The target is a thioredoxin-like fold domain-containing protein from Pseudomonadota: MRYRARYAALLCLALSGAEPALSGQLHLATDLNQTGALSETRGIPIVLFFSTADCEYCEAVRTEFLNHITTDTDKTERALLREIRLDSVDQLVGFDRQQTTHAGFADRRGIELVPTIQFTDGRGTELEDQIVGLGTLGFYGAYLDRGIDRALDKLRNQIKD

The starting binder is a nanobody, numbered sequentially along its chain: QVQLVESGGGVVQPGRSLRLSCAASGFISNIYFEGWYRQAPGKQRELVASIFGSSGNTNYADSVKGRFTISRDNSKNTMYLQMNSLKPEDTAVYYCATLGYGPFGVKIYWGQGTQVTVSS

Predicted complex (target, then binder):
Amino acid sequence: MRYRARYAALLCLALSGAEPALSGQLHLATDLNQTGALSETRGIPIVLFFSTADCEYCEAVRTEFLNHITTDTDKTERALLREIRLDSVDQLVGFDRQQTTHAGFADRRGIELVPTIQFTDGRGTELEDQIVGLGTLGFYGAYLDRGIDRALDKLRNQIKD
Amino acid sequence: QVQLVESGGGVVQPGRSLRLSCAASGFISNIYFEGWYRQAPGKQRELVASIFGSSGNTNYADSVKGRFTISRDNSKNTMYLQMNSLKPEDTAVYYCATLGYGPFGVKIYWGQGTQVTVSS
């Protein structure tokens, strides 16, 4: 009940015309082809957040960094945030419309450690180096911001040409 | 350090059963999730069954639900996949996998795979 109610509420908001004011929030992925099209339309990268259900490191990244990403003072949307769960058989449409699961998609992306962040374009091509694990450097927020900024610059330079 | 070894694969006729085993050795503490994946010829690897260590909750892909059962024997540190009513489309290499906590996050560990062939 809890899982279905959350997914249904998110889908209802998308269907009810709750416009992209929620697009900067982290969502469990359901259709990356649709997310990819949105990425291309808006000229912003996709942040893929790979996680598992019972992962304290993943929860720390979600609550300390990803849930706050949309509060940019210039109010410019900077990325589409989607979560992929390695331990989930939930259905997922991939970037090229292949039917898969969260676990199958994560495996195909080569994910062996969570939390992991990939920065992609609308076709799922990586634009910047991944962030793997929650390491000892303690600069996670800066790495995340830099990755998004560089991915944005790459996409915006492509659009200018 | 962590080794996962699958066994129990083979060639069977449609409608028959097989039981796969996954024995783990080495560092085992903090394992909270275990799963069976399969990779059919020309296809991507997919998770077909999983079990959570602390709760015992199980999950199945739609393609195997009702036919496959995952279980764990903690005293033997072994996970099983009971595969009933096997179909030709179940033909694949089956891999066991486990998720374990480490110092930098949660890591996935893989077995070597065992072949299951369902053919008349």

All structures and binding changes described here are a computational model's predictions, not experimental observations.

## Round 1: Positions 102, 104 and 108

In the binder's CDR3 loop, mutating glycine 102 to methionine, phenylalanine 104 to leucine and isoleucine 108 to tyrosine sharply decreases predicted affinity. The original residues use their backbones to hydrogen-bond to target Tyr57, Leu134 and Glu112, respectively. The mutant cannot be placed reliably on the target, so its contacts offer no explanation. The starting design remains the parent sequence, the base for further mutations.

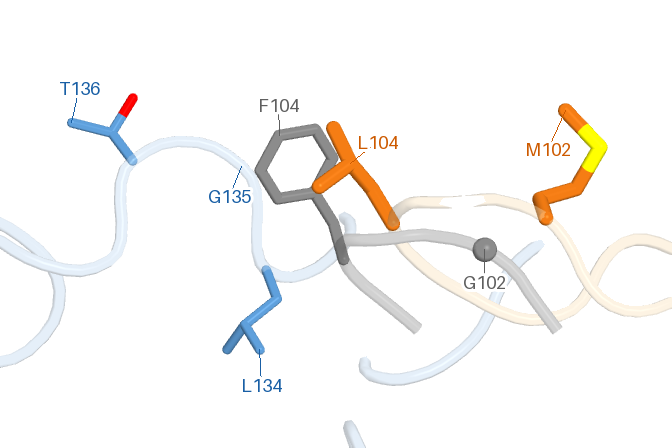
Phenylalanine 104 to leucine and glycine 102 to methionine (old gray, new orange), with target Leu134, Gly135 and Thr136 in blue. Dashes in these pictures mark polar contacts in a single prediction; the text goes by what most predictions agree on, which may be fewer bonds.

## Round 2: Positions 33, 52 and 104

Changing phenylalanine 33 to tryptophan, phenylalanine 52 to tyrosine and phenylalanine 104 to glycine is predicted to improve binding. Trp33 in CDR1 and Tyr52 in CDR2 keep their predecessors' contact with target Asp87, and Tyr52, with its new hydroxyl, also hydrogen-bonds to it. Gly104 gives up contact with target Gly135 but keeps the backbone bond to Leu134, while binder Gly102 loses its bond to target Tyr57. No single mutation can be credited, and all three enter the parent sequence.

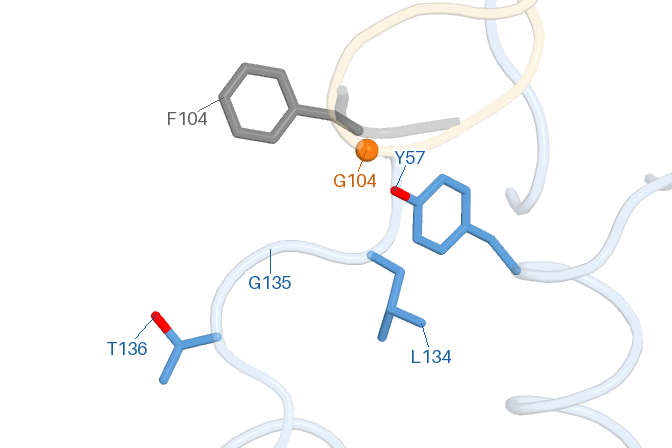
Phenylalanine 104 to glycine, near target Tyr57, Leu134 and Gly135.

## Round 3: Positions 101, 104 and 108

With tyrosine 101 to lysine, glycine 104 to phenylalanine and isoleucine 108 to asparagine, computed binding goes down steeply. Contacts change little: position 101 still grazes target Asp54, Phe104 regains target Gly135, and Asn108 stays against target Glu112. Partly burying a polar amide at 108 may be costly, but the contacts do not explain the drop. The set is discarded.

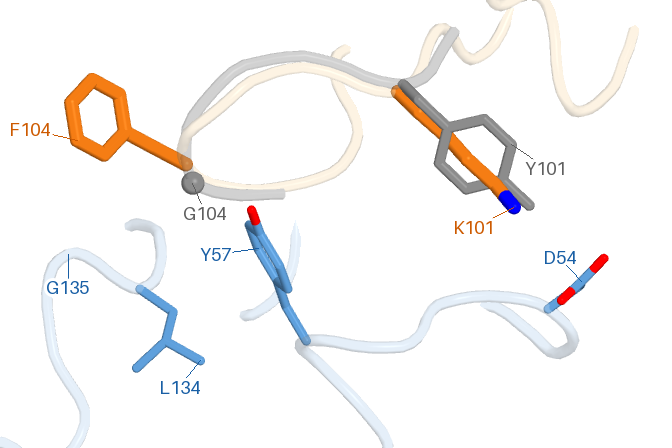
Glycine 104 to phenylalanine and tyrosine 101 to lysine, with target Asp54, Leu134 and Gly135.

## Round 4: Positions 32, 52 and 101

Mutating tyrosine 32 to aspartate, tyrosine 52 to phenylalanine and tyrosine 101 to leucine leaves predicted affinity about the same. Asp32 trades hydrogen bonds to the target backbone at Ala53 and Asp54 for a like charge near Asp54. Phe52 loses the bonds to target Asp87 and rests on Ala53, and Leu101 makes no lasting contact. The lost bonds may therefore contribute little, perhaps because water competes for them. The parent sequence stands.

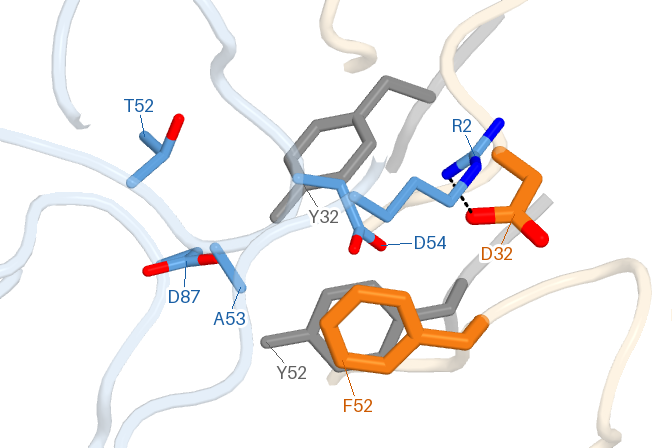
Tyrosine 32 to aspartate and tyrosine 52 to phenylalanine, with target Ala53, Asp54 and Asp87.

## Round 5: Positions 104 to 106

Glycine 104 to leucine, glycine 105 to tryptophan and valine 106 to tryptophan are together predicted to impair binding severely. Leu104 adds packing against target Leu134, Trp105 lies against target Leu113 and Gly133, and Trp106 spreads beyond target Cys55 to Asp54, Tyr57 and Val114. The backbone bonds survive, but so much bulk may strain the loop. None is kept.

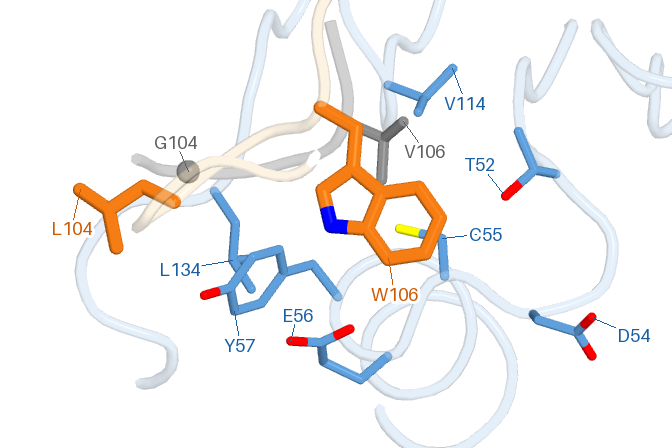
Valine 106 to tryptophan and glycine 104 to leucine, with target Cys55, Tyr57, Val114 and Leu134.

## Round 6: Position 105

After mutating glycine 105 to leucine alone, predicted affinity increases. Glycine only skims target Tyr57, Leu113, Val114 and Pro115, whereas leucine settles against Leu113. Binder Tyr101 also gains contact with target Tyr57. The likely benefit is that leucine shields a hydrophobic patch from water. Leu105 joins the parent sequence.

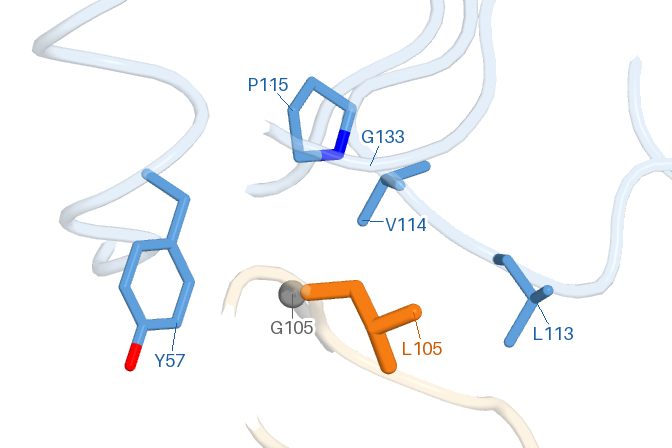
Glycine 105 to leucine, beside target Leu113, Val114 and Pro115.

## Round 7: Position 107

Changing lysine 107 to arginine leaves computed binding essentially level. Both long, positive side chains lie against target Leu113, so they appear interchangeable. Binder Gly102 recovers its backbone bond to target Tyr57 without evident benefit, and Lys107 stays.

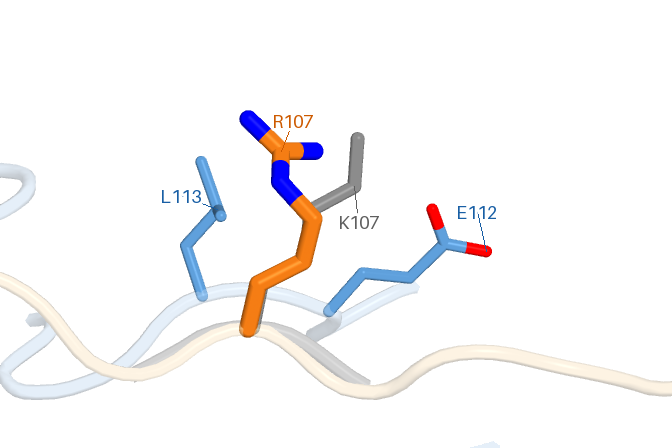
Lysine 107 to arginine, beside target Glu112 and Leu113.

## Round 8: Positions 102 and 108

With glycine 102 to leucine and isoleucine 108 to leucine, computed binding goes up. Position 102 still only brushes target Tyr57, and 108 keeps its packing and backbone bond with target Glu112. The gains appear nearby: the Gly104 backbone bonds to target Tyr57, Leu105 reaches target Gly133, and framework Trp110 hydrogen-bonds to target Glu112. This suggests that one or both mutations reseat the loop. Both are carried forward.

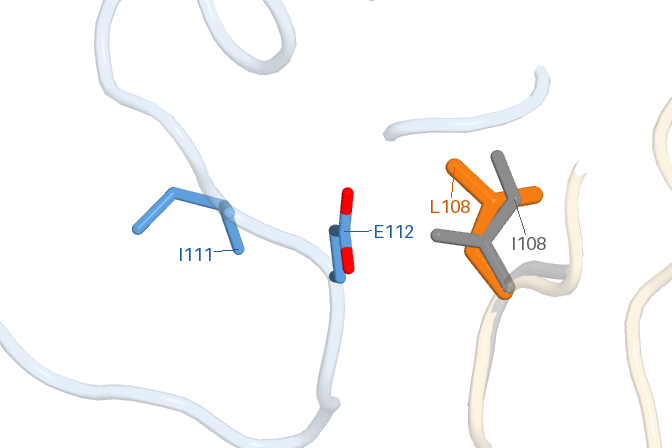
Isoleucine 108 to leucine, beside target Ile111 and Glu112.

## Round 9: Position 105

Mutating leucine 105 to methionine hardly alters predicted affinity. Methionine covers target Leu113 and Gly133 as leucine does, although binder Gly104 loses its bond to target Tyr57. Either medium-sized hydrophobic side chain seems to suit this patch. The parent sequence keeps leucine.

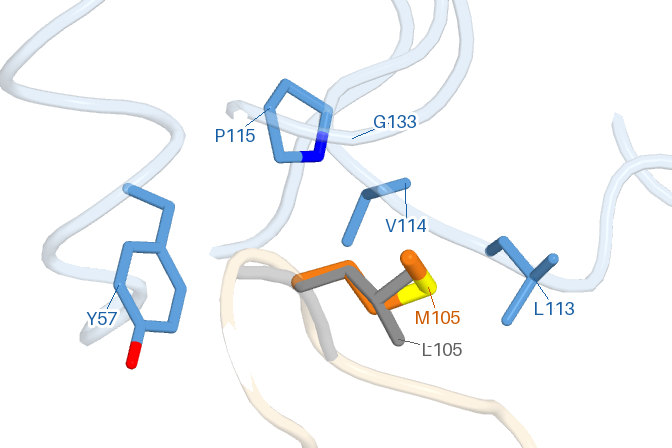
Leucine 105 to methionine, with target Tyr57, Leu113 and Gly133.

## Round 10: Position 53

Glycine 53 to valine, in CDR2, is predicted to have little effect on binding. Neither residue touches the target consistently, which probably explains the tolerance. Binder Leu102 picks up a backbone bond to target Tyr57, but the mutation is not retained.

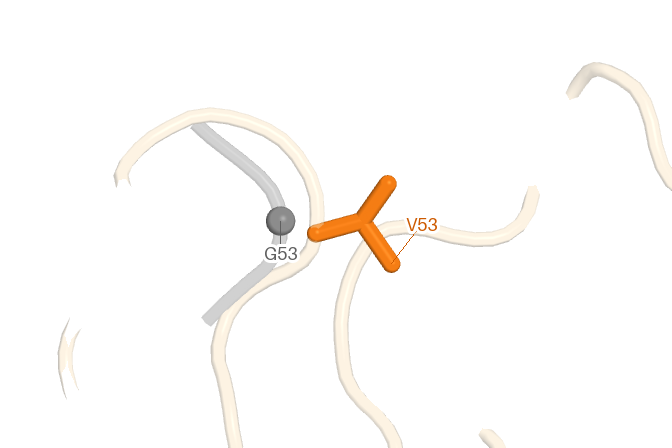
Glycine 53 to valine, with no target residue close enough to draw.

## Round 11: Positions 104 and 106

Combining glycine 104 to arginine with valine 106 to tryptophan decreases predicted affinity. Both positions keep their backbone bonds, and Trp106 extends past target Cys55 and Val114 to Asp54 and Tyr57. Binder Tyr32 shifts its hydrogen bonding from target Thr52 to Asp54, Tyr52 leaves target Ala53, and Tyr101 loses its bond to target Asp54. The large ring may displace its neighbors, though Arg104 could also be responsible. Both are dropped.

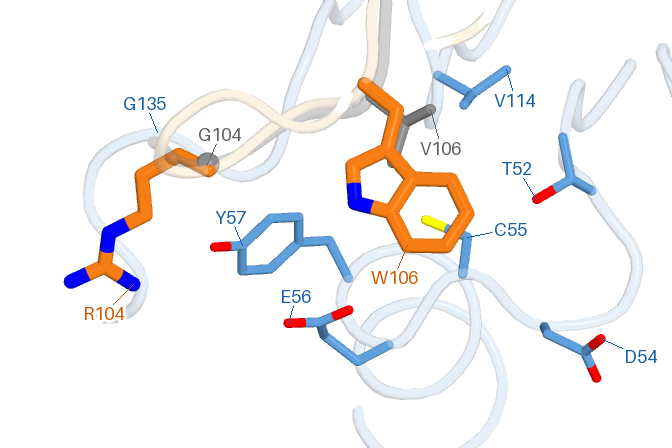
Valine 106 to tryptophan and glycine 104 to arginine, with target Asp54, Cys55, Tyr57 and Val114.

## Round 12: Positions 101, 103 and 105

Changing tyrosine 101 to leucine, proline 103 to isoleucine and leucine 105 to tryptophan is predicted to impair binding. Leu101 still touches target Tyr57 but lacks tyrosine's hydrogen bonds to the Asp54 and Glu56 backbone. Ile103 remains at the fringe, and Trp105 covers the same target residues as leucine. New bonds from binder Gln44 to target Arg108 and binder Leu102 to target Tyr57 do not compensate. Lost proline rigidity or excess bulk at 105 may contribute, and the parent sequence is unchanged.

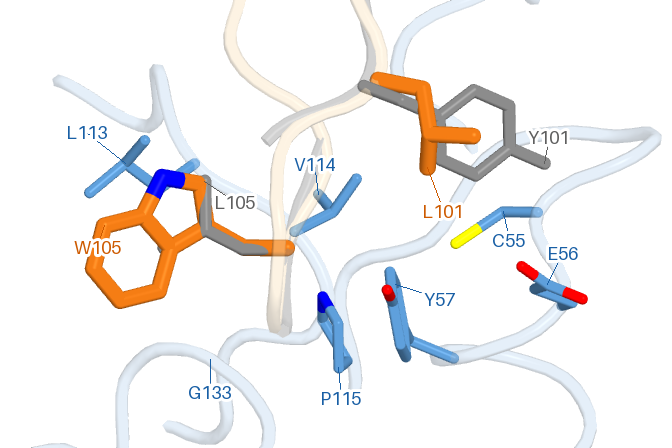
Leucine 105 to tryptophan and tyrosine 101 to leucine, with target Glu56, Tyr57, Leu113 and Gly133.

## Round 13: Positions 105 and 106

When leucine 105 to histidine accompanies valine 106 to phenylalanine, computed binding goes down. The more polar His105 keeps target Leu113 but loses Gly133, while Phe106 adds target Tyr57. Binder Tyr32, Tyr52 and Tyr101 lose the same contacts as in round 11, though Tyr32 and Tyr101 form other hydrogen bonds. That repetition suggests crowding by an aromatic ring at 106. Neither mutation is kept.

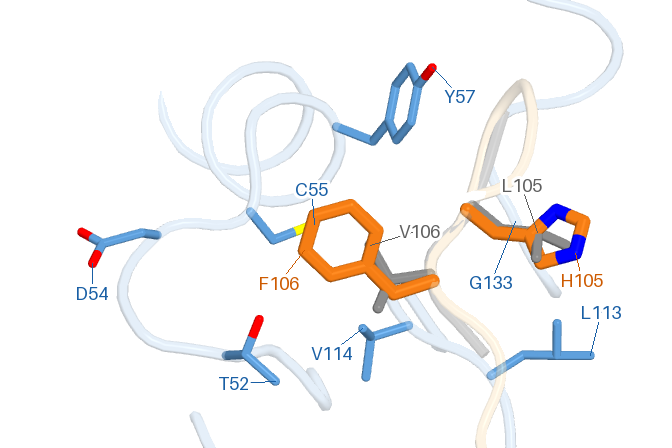
Valine 106 to phenylalanine and leucine 105 to histidine, with target Cys55, Tyr57, Leu113 and Val114.

## Round 14: Positions 33 and 50

Tryptophan 33 to tyrosine, paired with serine 50 to histidine, greatly decreases predicted affinity. Tyr33 still rests on target Asp87, and His50 bonds to that residue's backbone, where serine made only glancing contact. Binder Tyr37 also gains a bond to the target Leu86 backbone. These contacts do not account for the decline, and the pair is discarded.

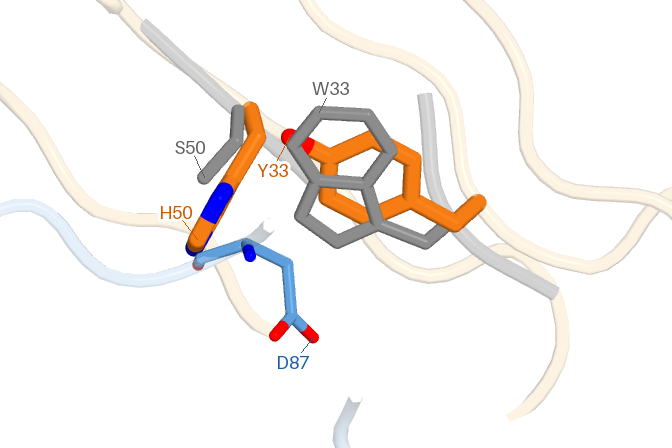
Tryptophan 33 to tyrosine and serine 50 to histidine, around target Asp87.

## Round 15: Positions 103, 104 and 108

Mutating proline 103 to tyrosine, glycine 104 to tyrosine and leucine 108 to tyrosine is predicted to impair binding heavily. Tyr103 loses proline's faint contact with target Tyr57, Tyr104 adds packing against target Leu134, and Tyr108 reaches and hydrogen-bonds to target Leu86. Meanwhile, binder Trp110 loses its bond to target Glu112. The rings may gain contacts at the expense of the loop's overall fit. The parent sequence stands.

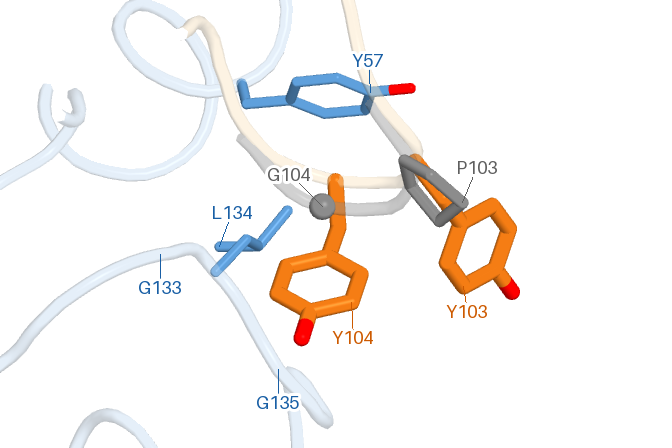
Glycine 104 to tyrosine and proline 103 to tyrosine, near target Tyr57 and Leu134.

## Round 16: Positions 100, 101 and 107

With glycine 100 to alanine, tyrosine 101 to asparagine and lysine 107 to arginine, computed binding holds roughly steady. Position 100 stays off the target, and Arg107 preserves contact with target Leu113. Asn101 gives up tyrosine's contacts with target Asp54, Glu56 and Tyr57, suggesting that they are dispensable. These mutations are not adopted.

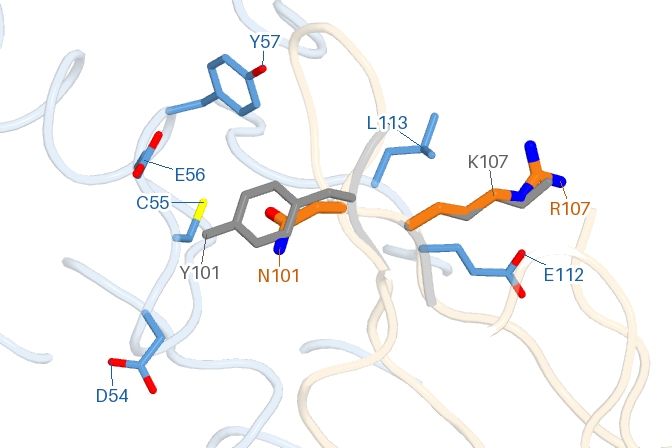
Tyrosine 101 to asparagine and lysine 107 to arginine, with target Asp54, Glu56, Tyr57 and Leu113.

## Round 17: Positions 101 and 102

Tyrosine 101 to histidine and leucine 102 to arginine leave predicted affinity much as it was. His101 keeps only the bond to the target Asp54 backbone, and Arg102, like leucine, just grazes target Tyr57. Binder Tyr32 and Gln44 gain bonds to target Ala53 and Arg108, respectively. This part of the loop appears tolerant, and the parent sequence is retained.

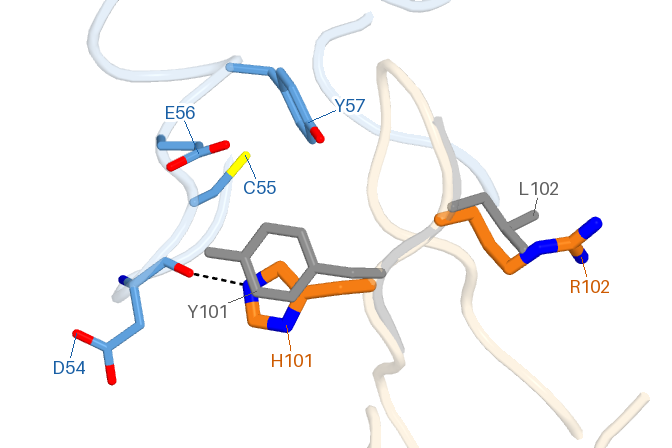
Tyrosine 101 to histidine and leucine 102 to arginine, near target Asp54, Glu56 and Tyr57.

## What the predictions favor

The best design is the parent sequence from round 8, with far higher predicted affinity than the start. It carries Trp33, Tyr52, Leu102, Gly104, Leu105 and Leu108: QVQLVESGGGVVQPGRSLRLSCAASGFISNIYWEGWYRQAPGKQRELVASIYGSSGNTNYADSVKGRFTISRDNSKNTMYLQMNSLKPEDTAVYYCATLGYLPGLVKLYWGQGTQVTVSS

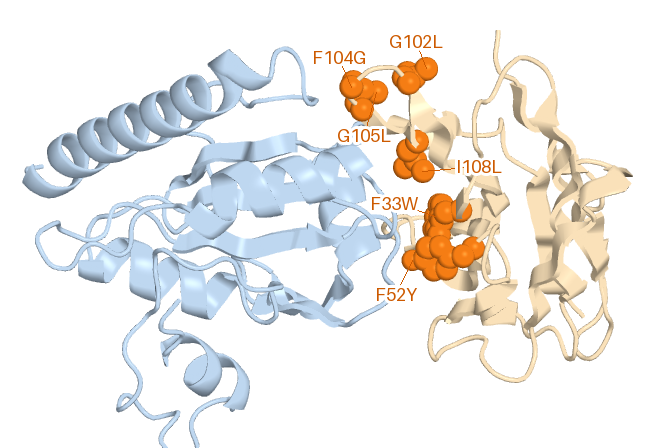
The final complex, with the target pale blue, the binder pale orange and side chains that differ from the start as orange spheres.

The predictions favor a CDR3 whose backbone at 104, 106 and 108 hydrogen-bonds to the target backbone at Leu134, Val114 and Glu112. The clearest side-chain preference is for a medium hydrophobic residue at 105, leucine or methionine, over target Leu113 and Gly133. Glycine at 104, compact valine at 106 against target Cys55 and Val114, and leucine at 108 also look favorable, although that evidence comes from combined mutations.

Around this core, the best model places aromatic residues at binder positions 33 and 52 beside target Asp87. Its framework, never varied here, supplies an Arg45 salt bridge to target Asp107 and sets Leu47 against target Val89 and Ala103. Binder positions 32, 53, 100, 101, 102 and 107 each accept some substitution with little predicted change.

The predictions argue against combinations that put aromatic rings at binder positions 105, 106 or 108, large side chains at 104, asparagine at 108, or Tyr33 together with His50. Several of these add contacts while computed binding goes down, so the favored design keeps the backbone pairing and covers the neighboring hydrophobic surface with modestly sized side chains.